Side chains at the interface of a minibinder and a protein E-like domain

The starting design is a 69-residue minibinder that sits with its strands against a surface-adhesin protein E-like domain-containing protein from Burkholderiaceae. All structures and binding effects described here are computed, and none has been measured.

The target sequence: MKRSALAGAMLAFMINGACAANWTTLIEGSTTAVYVDTSSVVHDKNLTRTRVRVVFGDPQPYSAPFPTKSMVSLWSFNCADKTWSMGETTMVGTAPGEVSVSPEYPDDYDNVVPDSMQKLVMDYVCKKS

The starting binder: MKLIRRRYEFSPKGPIDVLIYDRYVFYIHLKTGEASLYDRKTMELLAREIVDPDDPEAGFERMRAEVEA

On the binder's first strand, Arg5 and Arg7 form salt bridges with an acidic target loop, Arg5 with Asp108 and Asp110, and Arg7 with Asp110. Further along, binder Phe10 nestles among the target's Phe56, Gln60, Tyr62 and Met71. Binder Tyr27, Tyr38 and Met43 cover the target loop around Val113. Each variant changes the binder and is compared with the running best, initially this design.

What does V25I do, given that binder Val25, on the third strand, only grazes target Val113? Predicted affinity decreases. The variant has no reliably modelled placement, so there are no new contacts to read, though the extra carbon may be hard to accommodate.

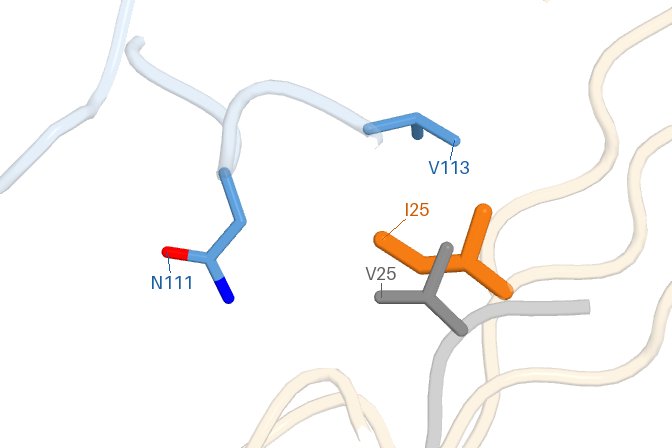
V25I near target Asn111 and Val113, with the old side chain gray, the new one orange and target residues blue. In every panel, a dashed line is a polar contact in that particular model; the discussion ignores those that don't recur across predictions.

How about Y8R, replacing a first-strand tyrosine that rests against target Tyr62? This substitution is predicted to strengthen binding, and it joins the running best. Arg8 keeps the same partner. Its positive, flat tip may suit the face of an aromatic ring, although the contacts alone do not explain the gain.

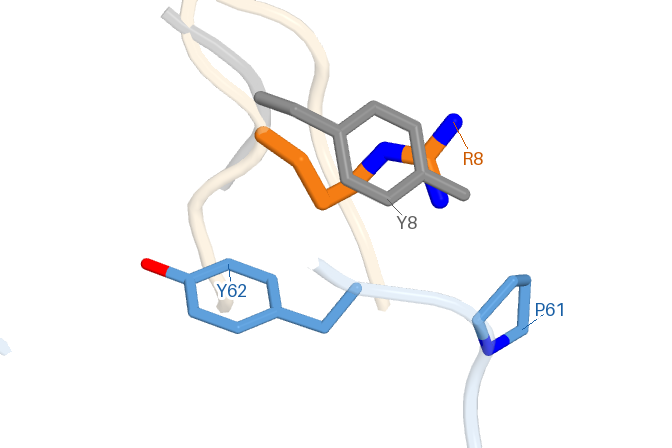
Y8R with target Pro61 and Tyr62.

Binder His29, on the third strand, touches and hydrogen-bonds to target Asp115, so what follows from H29Y? Predicted affinity is about the same, and His29 stays. The tyrosine finds no lasting partner, while binder Glu9 gains contact with target Gln118. The histidine's bond seems dispensable, or its loss is offset.

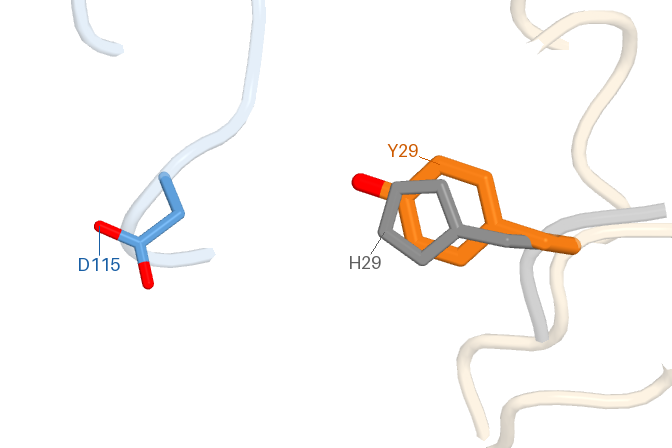
H29Y with target Asp115.

What happens with E9S+S11F+P12H? Binder Glu9, on the first strand, lies against target Trp84. In the following loop, Ser11 skims the target's Thr32, Asp115, Ser116 and Met117, and Pro12 meets target Ile27. The modelled interface deteriorates sharply. Ser9 hydrogen-bonds to target Gln118, Phe11 presses on target residues 115 to 117, and the His12 backbone bonds to target Thr31. These contacts may not repay the lost packing on Trp84 and Ile27, but no single substitution can be blamed.

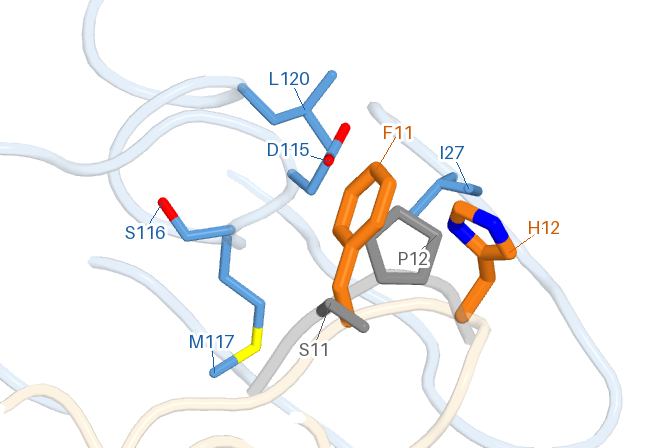
S11F+P12H with target Ile27, Asp115, Ser116, Met117 and Leu120.

In the running best, binder Val25 leans on target Asn111, so how does V25N fare? Predicted affinity hardly moves, and valine is retained. Asn25 hydrogen-bonds to Asn111 and binder Met43 reaches target Pro114, but binder Arg40 loses its backbone bond to Asn111 and Arg5 its packing against target Asp108. The gains and losses plausibly cancel.

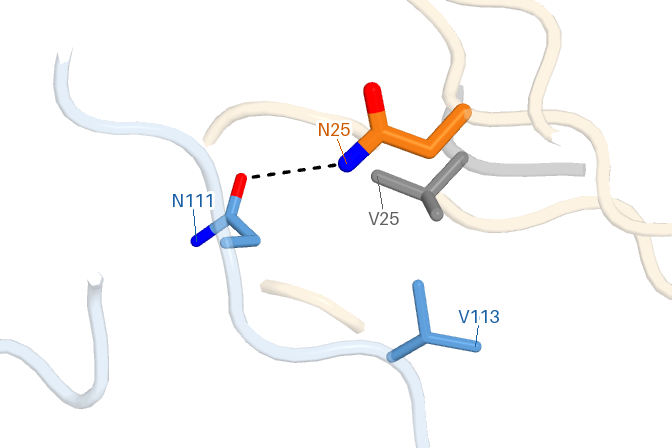
V25N with target Asn111 and Val113.

And V25H, with a ring replacing that valine beside target Asn111? The variant is expected to be a much weaker binder. His25 still touches Asn111, so a missing partner is not the explanation. Taken with isoleucine and asparagine, this suggests a site that tolerates polarity but little extra bulk.

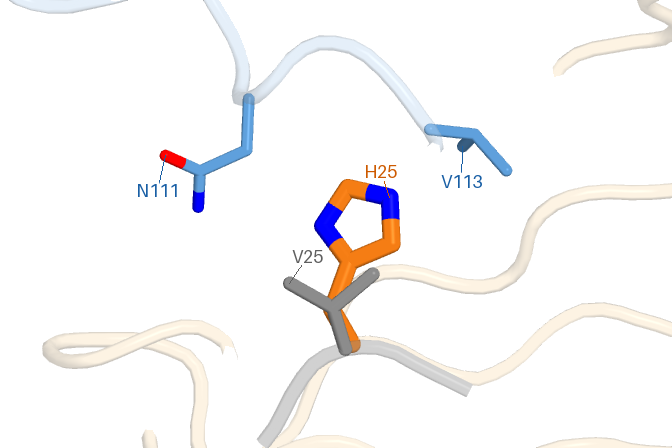
V25H with target Asn111 and Val113.

What of E9Y+F10Q+K31R? Binder Glu9 contacts target Trp84, and loop residue Lys31 brushes target Thr31. Binder Phe10 sits among the target's Phe56, Gln60, Tyr62 and Met71 and shares a backbone hydrogen bond with Met117. Predicted affinity is far lower. Tyr9 keeps Trp84 and Arg31 has no stable partner. Gln10 stays at its site and touches Met117, but loses Met71 and the backbone bond. A polar amide probably fits this largely aromatic site poorly, though its effect is not isolated.

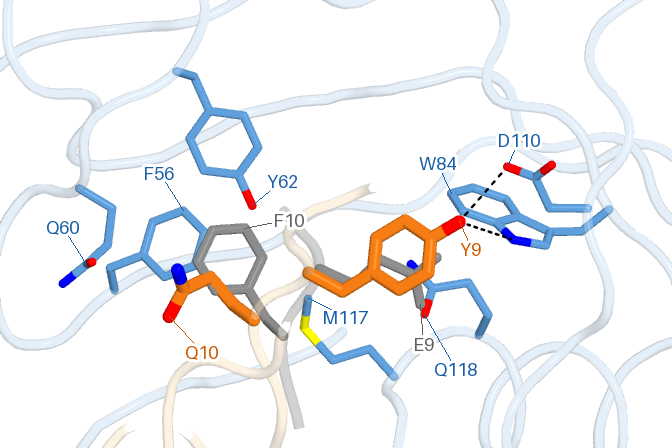
E9Y+F10Q with target Phe56, Gln60, Tyr62, Trp84, Asp110, Met117 and Gln118.

What does M43L do to the binder loop where methionine lies against target Asn111? It is predicted to weaken binding greatly, and the binder's position becomes uncertain. Perhaps a slender, flexible methionine follows this surface in a way that branched leucine cannot.

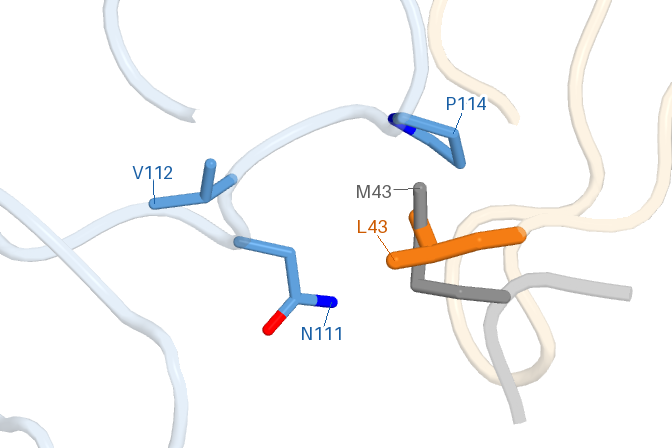
M43L with target Asn111, Val112 and Pro114.

How does the valine next to target Asn111 respond to V25P? Predicted affinity decreases steeply. Pro25 makes no lasting target contact, although the backbone of binder Pro12 gains a bond to target Thr31. Proline lacks the amide hydrogen used in strand pairing, so it may distort the third strand.

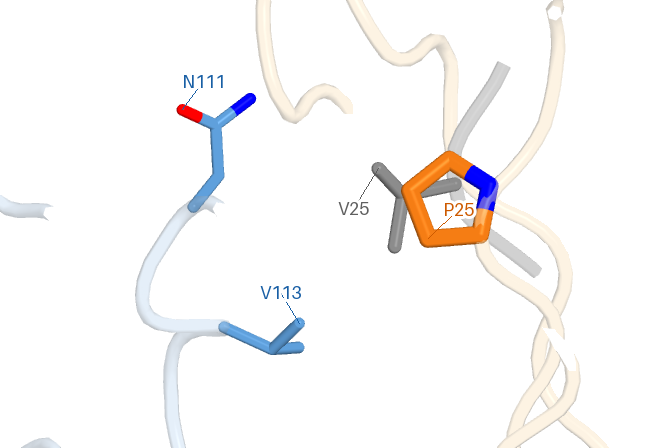
V25P with target Asn111 and Val113.

On the same strand, binder Tyr27 touches target Val113 and Asp115 and hydrogen-bonds to the latter, so what comes of Y27K? The modelled interface improves, making this the running best. Lys27 keeps Val113, bonds to the backbone of target Pro114 and forms a salt bridge with Asp115. Binder Glu9 also reaches target Gln118. Lysine probably suits the site because its carbon chain can lie on the valine while its charge meets the aspartate.

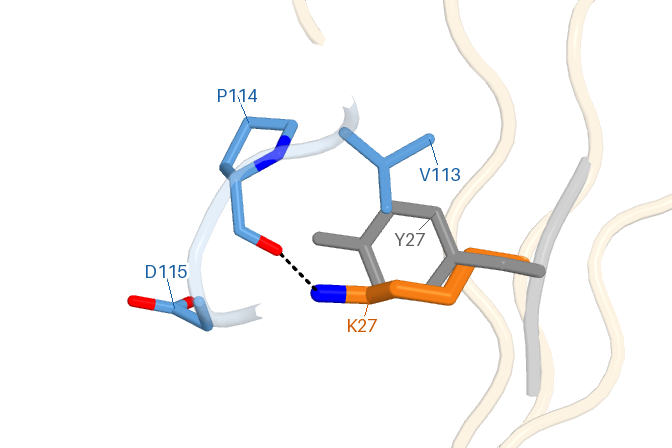
Y27K with target Val113, Pro114 and Asp115.

What about P12L, where the binder's loop proline now meets target Ile27 and Met117? Predicted affinity is essentially unchanged, so proline remains. Leu12 keeps both partners, while binder Glu9 slips off target Trp84. Either nonpolar side chain appears to serve this patch.

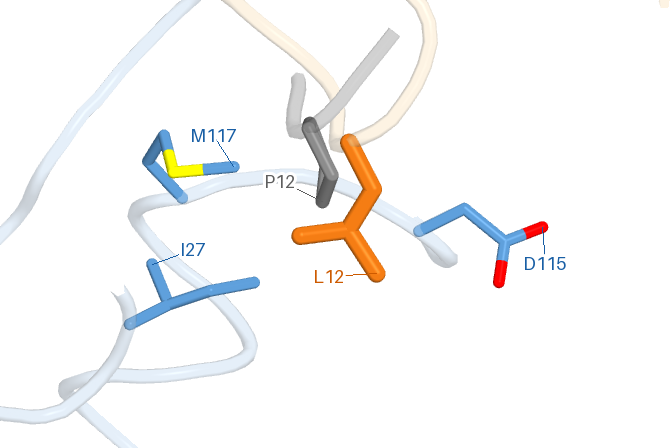
P12L with target Ile27, Asp115 and Met117.

Next door, binder Lys13 makes only glancing contact with target Thr31, so where does K13R lead? The modelled interface is about as good as before, and lysine stays. Arg13 has no persistent partner, consistent with a position at the edge of the interface.

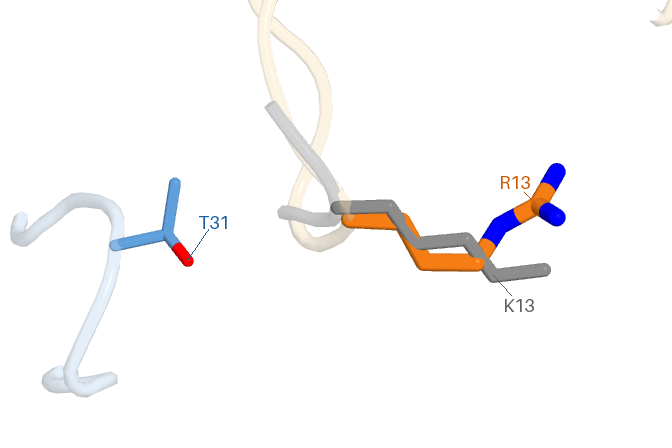
K13R with target Thr31.

What results from E9L+P12L+I16M? Binder Glu9 touches target Trp84 and Gln118, Pro12 touches target Ile27 and Met117, and second-strand Ile16 just reaches target Val113 and Ser116. Predicted affinity increases, and all three substitutions enter the running best. Leu9 keeps its partners, Leu12 adds a backbone bond to target Thr31, and Met16 settles against Ser116. Leucine may suit the tryptophan better than a charged glutamate does. P12L alone makes little difference, which points toward the other two or the combination, without singling out one.

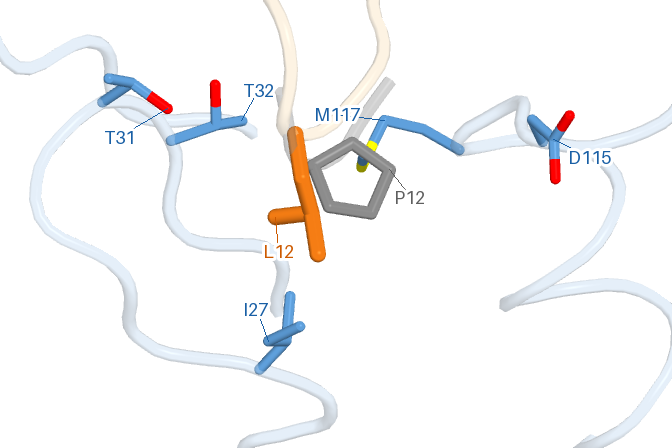
P12L with target Ile27, Thr31, Thr32, Asp115 and Met117.

How does the first strand take R8Q+L9Q+F10K? Binder Arg8 rests on target Tyr62 and Leu9 on Trp84 and Gln118, while Phe10 meets Phe56, Gln60 and Tyr62 and bonds to the Met117 backbone. The result is expected to be a far weaker binder. No dependable bound arrangement emerges. Removing neighbouring hydrophobic side chains from aromatic partners is a plausible cause, but the three effects cannot be separated.

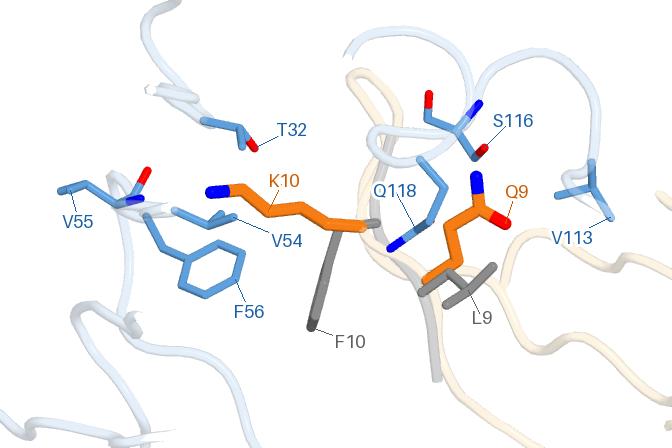
L9Q+F10K, laid onto the earlier design's pose, with target Thr32, Val54, Val55, Phe56, Val113, Ser116 and Gln118.

What does L9F do on its own, where leucine contacts target Trp84 and Gln118? Predicted affinity is much lower. Phe9 keeps both and adds target Val113, and binder Phe10 gains contact with target Met117, but binder Arg7 loses its packing against Trp84. The larger ring may crowd out its neighbour, so touching more residues need not mean fitting better.

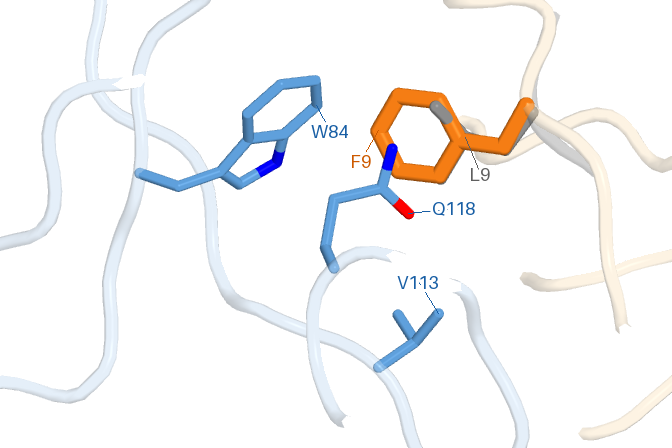
L9F with target Trp84, Val113 and Gln118.

And R7N+F10W+M16H? Binder Arg7 lies on target Trp84, bonds to the Asp108 backbone and pairs with Asp110. Binder Phe10 occupies its site by target Phe56, Gln60 and Tyr62, and Met16 touches target Ser116. The modelled interface deteriorates severely. Trp10 preserves the old contacts and adds target Met71, but Asn7 offers only a hydrogen bond to Asp110 and His16 disengages. Binder Lys27 also loses its salt bridge to target Asp115. Weaker charge pairing may contribute, though no one substitution is tested alone.

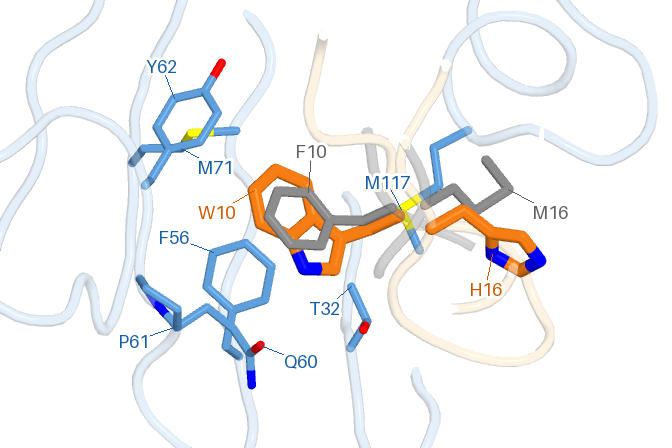
F10W+M16H with target Thr32, Phe56, Gln60, Pro61, Tyr62, Met71 and Met117.

What is the effect of E49G, on the binder's fifth strand, where glutamate has no regular target contact? Predicted affinity holds roughly level, and glutamate is kept. Gly49 is equally uninvolved, as suits a position away from the interface. Binder Arg5 and Val25 lose packing against target Asp110 and Asn111, respectively, at little apparent cost.

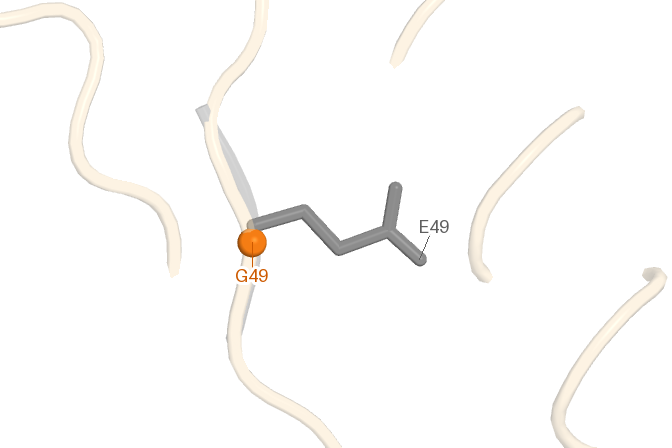
E49G, with no target residue close enough to be drawn.

What does K13R do in the current running best, where binder Lys13 has no settled partner? It is predicted to leave binding much as it is, and is not adopted. Arg13 grazes target Asp115, while binder Leu12 loses its backbone bond to target Thr31. The two positive side chains seem interchangeable here.

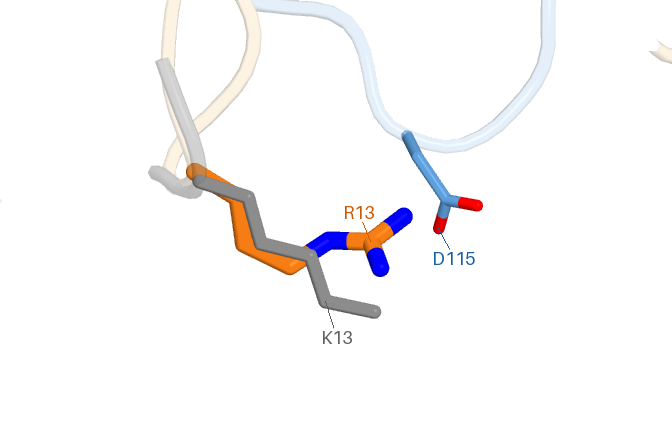
K13R with target Asp115.

What about R40H, at a binder loop residue whose backbone hydrogen-bonds to target Asn111? Predicted affinity is similar, so arginine stays. His40 keeps the bond, although binder Val25 loses touch with Asn111. A backbone interaction can survive a side-chain swap, which probably explains the tolerance.

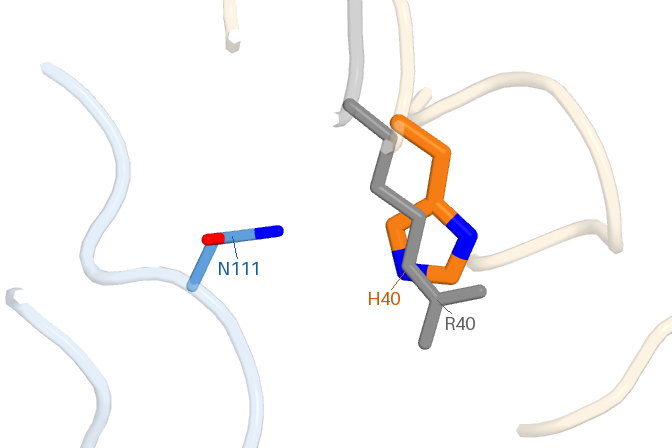
R40H with target Asn111.

The best design overall carries Y8R+E9L+P12L+I16M+Y27K. It is expected to be a much stronger binder than the starting design, and its interface is modelled with confidence.

Its sequence: MKLIRRRRLFSLKGPMDVLIYDRYVFKIHLKTGEASLYDRKTMELLAREIVDPDDPEAGFERMRAEVEA

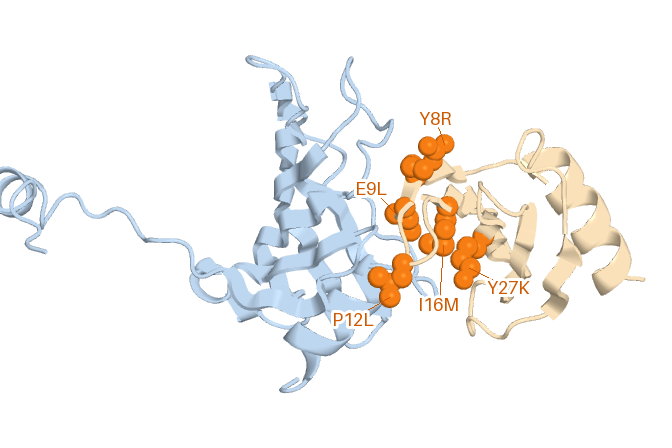
The whole final complex, with the target pale blue, the binder pale orange and side chains that differ from the start as orange spheres.

What, then, does this target want? The predictions favor positive side chains along its acidic loop: binder Arg5 and Arg7 facing Asp108 and Asp110, and Lys27 facing Asp115. They also favor binder Arg8 beside target Tyr62. For nonpolar packing, they favor binder Leu9 against target Trp84 and Phe10 by target Phe56 and Tyr62, supported by Leu12 on target Ile27 and Met117 and Met16 on target Ser116, although these preferences rest largely on combined substitutions. Beside target Asn111, they favor methionine at binder position 43 and a compact valine or asparagine at 25.

Binder positions 13, 29, 40 and 49 tolerate the substitutions tried. The predictions argue against phenylalanine at 9, leucine at 43, and isoleucine, histidine or proline at 25, and more tentatively against giving up Arg7 or putting a polar side chain in place of Phe10.